Interviewer: What surface does this binder cover?

Designer: It covers a mostly helical patch of an acyl carrier protein from Eubacteriales, where hydrophobic side chains lie among acidic ones and a serine. The structures and binding outcomes here all come from a model's predictions, not from measurement.

Interviewer: The target sequence is: MNDKLLEILDGTIGKQLTVNIAKIGEKDNLFDYGLDSIGFINVVIELEKQYDIFIDEDDLDLDTFNNIEHIRKYVQQKVDEKEL

The starting design, a 93-residue minibinder, is: SKMKAFIEFFKKDFPDTPEFDALFDLMEKLLDLAKELGLSDEERDRFIEDAKEVMRKRYEELKKEYGLEGNEEADRDFENLLEVLDFLARRFN

How do they meet?

Designer: From binder helix 1, F6, F9 and F10 cover target residues including F31, F40, I41, L60 and L62, with K2 and D13 making hydrogen bonds on either side. From helix 4, N80 lies against target I38, F87 against I41, V44 and L60, and R91 forms a salt bridge with E48.

Interviewer: Each mutant is compared with the incumbent, the best design so far. What does A5K do in helix 1?

Designer: It is computed to be neutral. Neither alanine nor the longer, positively charged lysine keeps a lasting contact with the target, so the starting design stays.

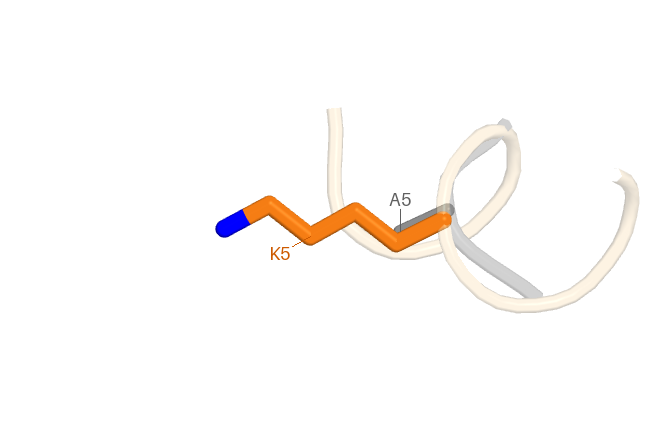
A5K, with the old side chain gray and the new one orange; target residues, blue in close-ups, are too distant to be drawn here. The close-ups each come from a single predicted structure, whose polar contacts are dashed; the text follows the consensus of the predictions, so the two can differ.

Interviewer: And F87Y, in helix 4?

Designer: That is a predicted loss. Phenylalanine rests against target I41, V44 and L60. Tyrosine keeps I41 but leaves the others and hydrogen-bonds to target E57, which also gains a salt bridge with binder R91. The new polar contacts apparently do not repay the lost hydrophobic ones.

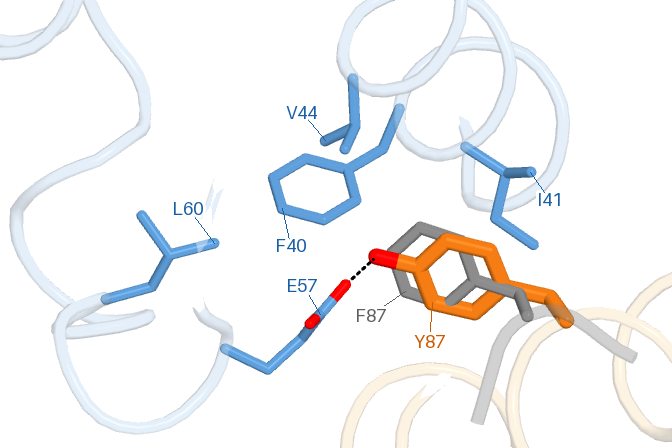
F87Y beside target F40, I41, V44, E57 and L60.

Interviewer: What about F92Y, in the loop after that helix?

Designer: It is expected to hurt. The original ring touches target E57 and L60, whereas tyrosine retains only E57. Its hydroxyl may make the ring less suited to lying against a leucine.

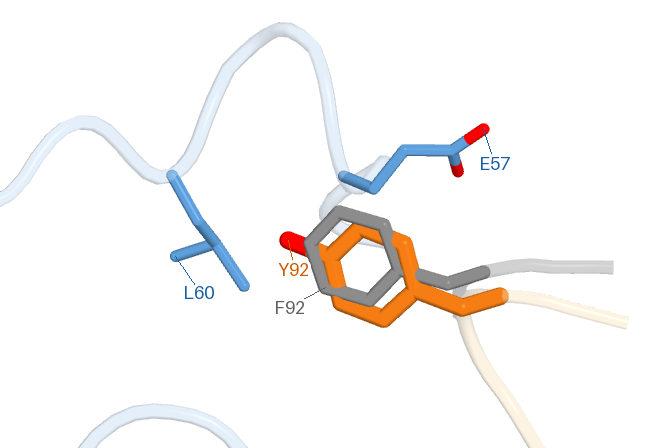
F92Y with target E57 and L60.

Interviewer: How does R91M, in helix 4, fare?

Designer: It is computed to be unfavorable. Methionine has no charge to pair with target E48, and it also leaves F54, touching E57 and L60 instead. Binder F87 and F92 both slip off target L60, so the cost probably extends beyond the salt bridge.

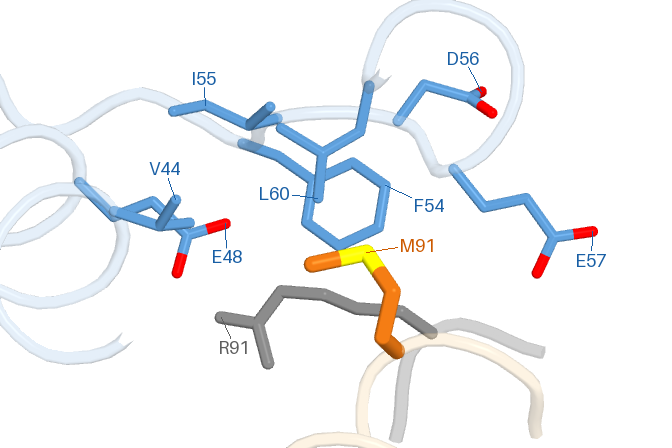
R91M among target residues including E48, F54, E57 and L60.

Interviewer: And R91H?

Designer: This is a predicted gain, and the mutant becomes the incumbent. Histidine replaces the salt bridge with a hydrogen bond to target E48, and lies against E48, F54 and L60. The backbones of binder H91 and N93 also gain hydrogen bonds to target E57. A compact polar ring may let the end of the binder settle in while still satisfying the acid.

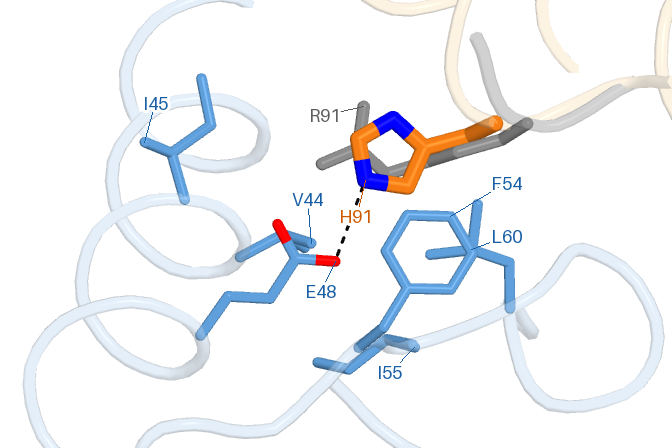
R91H among target residues including V44, E48, F54 and L60.

Interviewer: What happens with E83L, in helix 4?

Designer: It is computed to be favorable and is carried forward with R91H. Glutamate only grazes target I38, while leucine sits against both I38 and I41. The likely benefit is covering these isoleucines with a nonpolar side chain, and removing a negative charge near an acidic target may contribute.

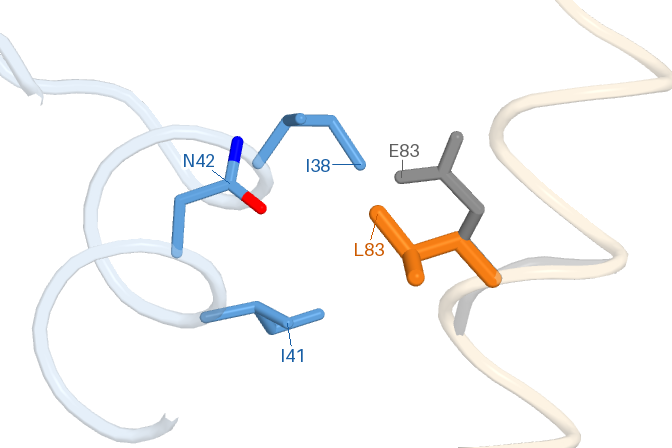
E83L beside target I38, I41 and N42.

Interviewer: What about A22I, in helix 2?

Designer: The prediction is essentially unchanged, and the incumbent stays. Neither residue engages the target in a sustained way, so the added bulk seems to have nothing there to cover.

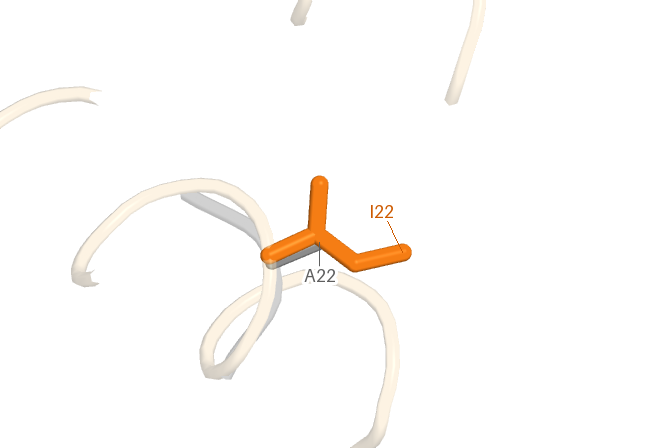
A22I, with no target residue near enough to draw.

Interviewer: How does F6E, in helix 1, come out?

Designer: As a large predicted loss. Phenylalanine spans target F40, L60, D61 and L62, but glutamate holds on to none of them. Binder K2 also loses its hydrogen bonds to the target backbone, and binder F10 leaves target F40. A carboxylate is presumably ill suited to a hydrophobic patch bordered by acids, and the disturbance reaches its neighbours.

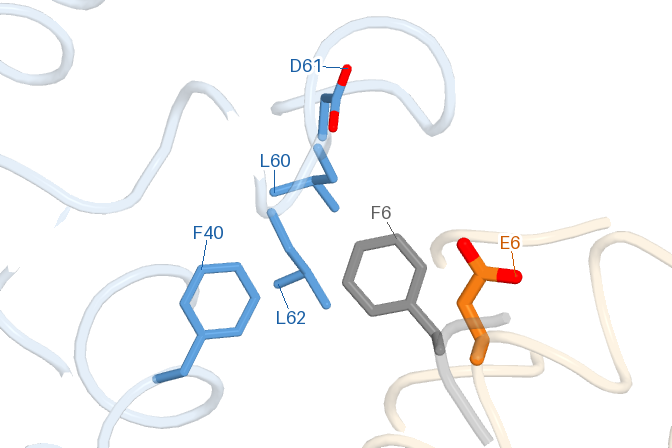
F6E with target F40, L60, D61 and L62.

Interviewer: And F92L, in the terminal loop?

Designer: It is computed to make no real difference, so F92 stays. Leucine touches target E57 and L60 just as phenylalanine does. Among other shifts, binder K35 gains a salt bridge to E57, and binder F9 takes over target F40 from F10. Set beside the tyrosine mutant, this suggests that being nonpolar matters more here than being aromatic.

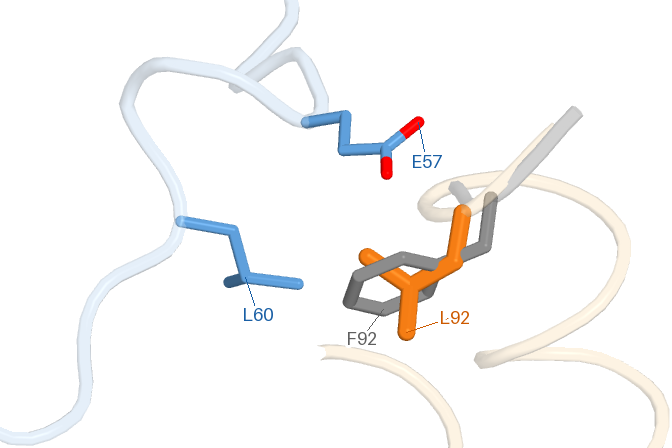
F92L with target E57 and L60.

Interviewer: What does F10W do in helix 1?

Designer: It is expected to hurt badly. Tryptophan meets the same target residues as phenylalanine, S37, F40 and I41. Binder F6 loses target D61, but that also happens in the neutral F92L mutant, so the contacts do not explain the result. The larger ring may simply fit poorly.

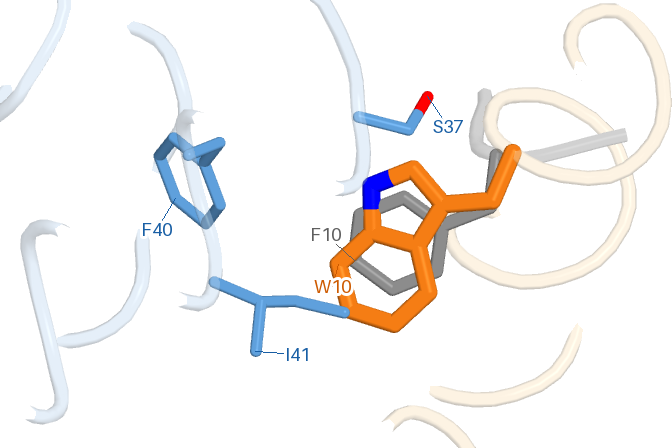
F10W beside target S37, F40 and I41.

Interviewer: Back in helix 4, what about H91Y?

Designer: It is computed to be strongly unfavorable. Yet tyrosine keeps the hydrogen bond to target E48 and the contacts with E48, F54 and L60, and even adds V44. Binder F6 again loses target D61, which is hardly an explanation. I would infer that histidine's size or geometry matters, since a hydrogen bond to E48 is not sufficient.

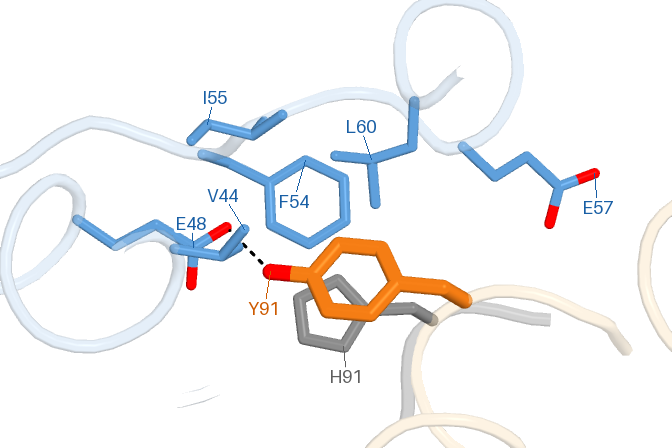
H91Y among target residues including V44, E48, F54 and L60.

Interviewer: How does K2V fare, at the start of helix 1?

Designer: The result is a predicted loss. Lysine hydrogen-bonds to the backbone of target E57 and L60, while valine merely brushes those residues. Its short side chain has no donor group, which probably accounts for the difference.

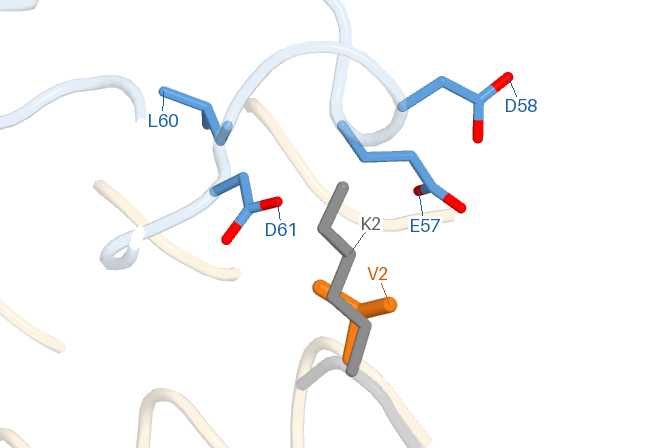
K2V with target E57, D58, L60 and D61.

Interviewer: And K35H, in helix 2?

Designer: It is expected neither to help nor to hurt, and is not kept. Lysine has only glancing contact with target E57, and histidine has no persistent partner on the target, so there seems little to lose.

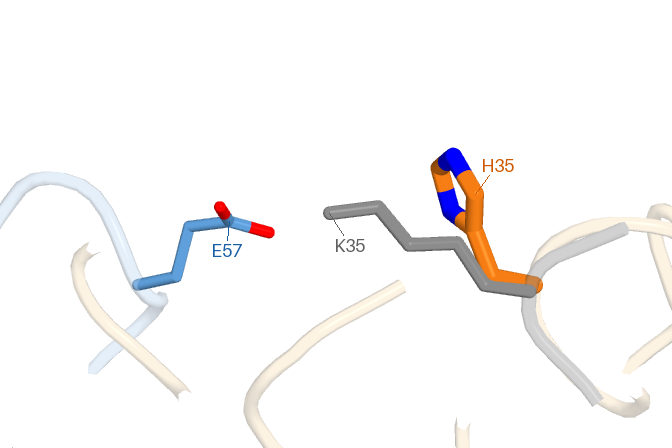
K35H near target E57.

Interviewer: What does A5K do on the incumbent carrying E83L+R91H?

Designer: Here it is a predicted gain, and it joins the incumbent. Alanine has no lasting target contact, and lysine only skims target L62. Meanwhile binder F6 loses target D61 and binder F87 loses target L60, so the contacts offer no clear reason. Attraction to the acidic target is possible, but the same substitution is neutral in the starting design, so any benefit appears to depend on context.

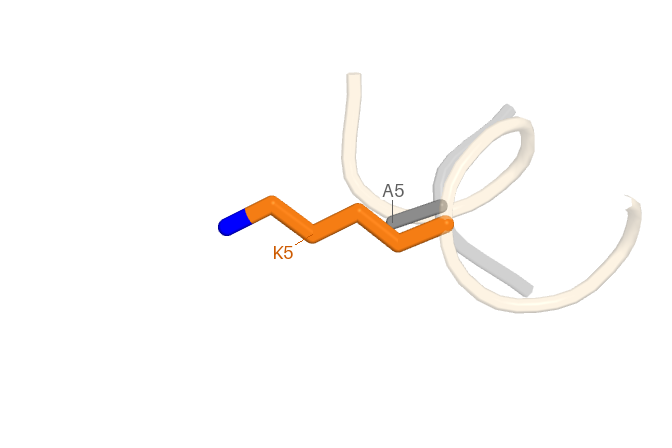
A5K, with no target residue close enough to be shown.

Interviewer: What about F87W, in helix 4?

Designer: It comes out about level in the prediction, so F87 stays. Phenylalanine now touches target I41 and V44, and tryptophan extends that to F40, I45 and L60. Binder H91, however, no longer rests against target E48, which may offset the wider coverage. More contact need not mean a better design.

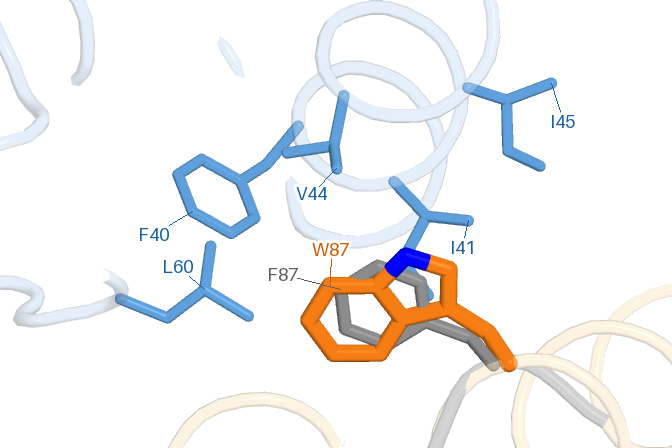
F87W among target F40, I41, V44, I45 and L60.

Interviewer: And D13S, in helix 1?

Designer: That substitution is computed to be unfavorable. Aspartate sits against target S37 and hydrogen-bonds to both its side chain and its backbone, while serine keeps only the side-chain bond. Binder F10 also loses target F40, and binder L83 loses target I38. The carboxylate may help hold the binder in position.

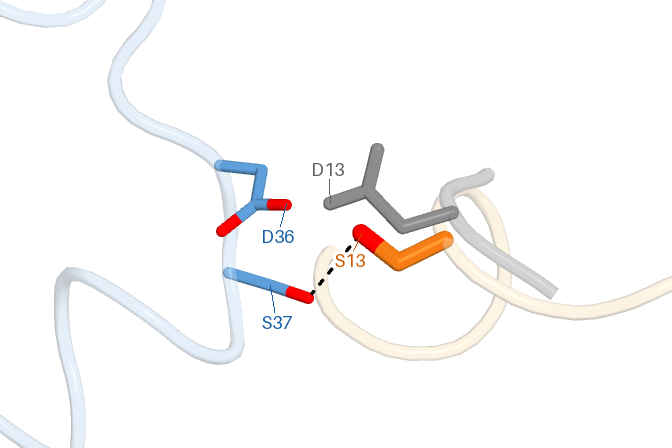
D13S beside target D36 and S37.

Interviewer: Which design is best overall?

Designer: The one carrying A5K+E83L+R91H, a large predicted gain over the start, with a confidently modelled interface. Its sequence is: SKMKKFIEFFKKDFPDTPEFDALFDLMEKLLDLAKELGLSDEERDRFIEDAKEVMRKRYEELKKEYGLEGNEEADRDFENLLLVLDFLARHFN

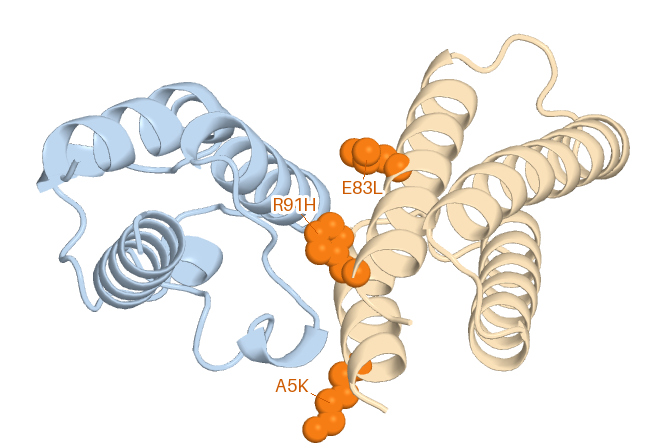
The whole final complex, with the target pale blue, the binder pale orange and the side chains of A5K+E83L+R91H as orange spheres.

Interviewer: So what does this target want from a binder?

Designer: The predictions favor a hydrophobic centre with well-placed polar groups around it. Binder F6, F9 and F10 cover the region of target F31, F40, I41, L60 and L62, while binder L83, V84 and F87 cover target I38, I41 and V44. Leucine is preferred to glutamate at binder position 83. Position 87 accepts phenylalanine or tryptophan, and position 92 phenylalanine or leucine.

Around that centre, they favor binder K2 reaching the backbone of target E57 and L60, D13 holding target S37, and a compact histidine at 91 against target E48 and F54. Lysine at binder position 5 is expected to help once L83 and H91 are present, whereas the substitutions at 22 and 35 change little.

They disfavor glutamate at binder position 6, tryptophan at 10, methionine at 91, tyrosine at 87, 91 or 92, and shorter side chains that give up the hydrogen bonds to the target backbone at 2 and 13.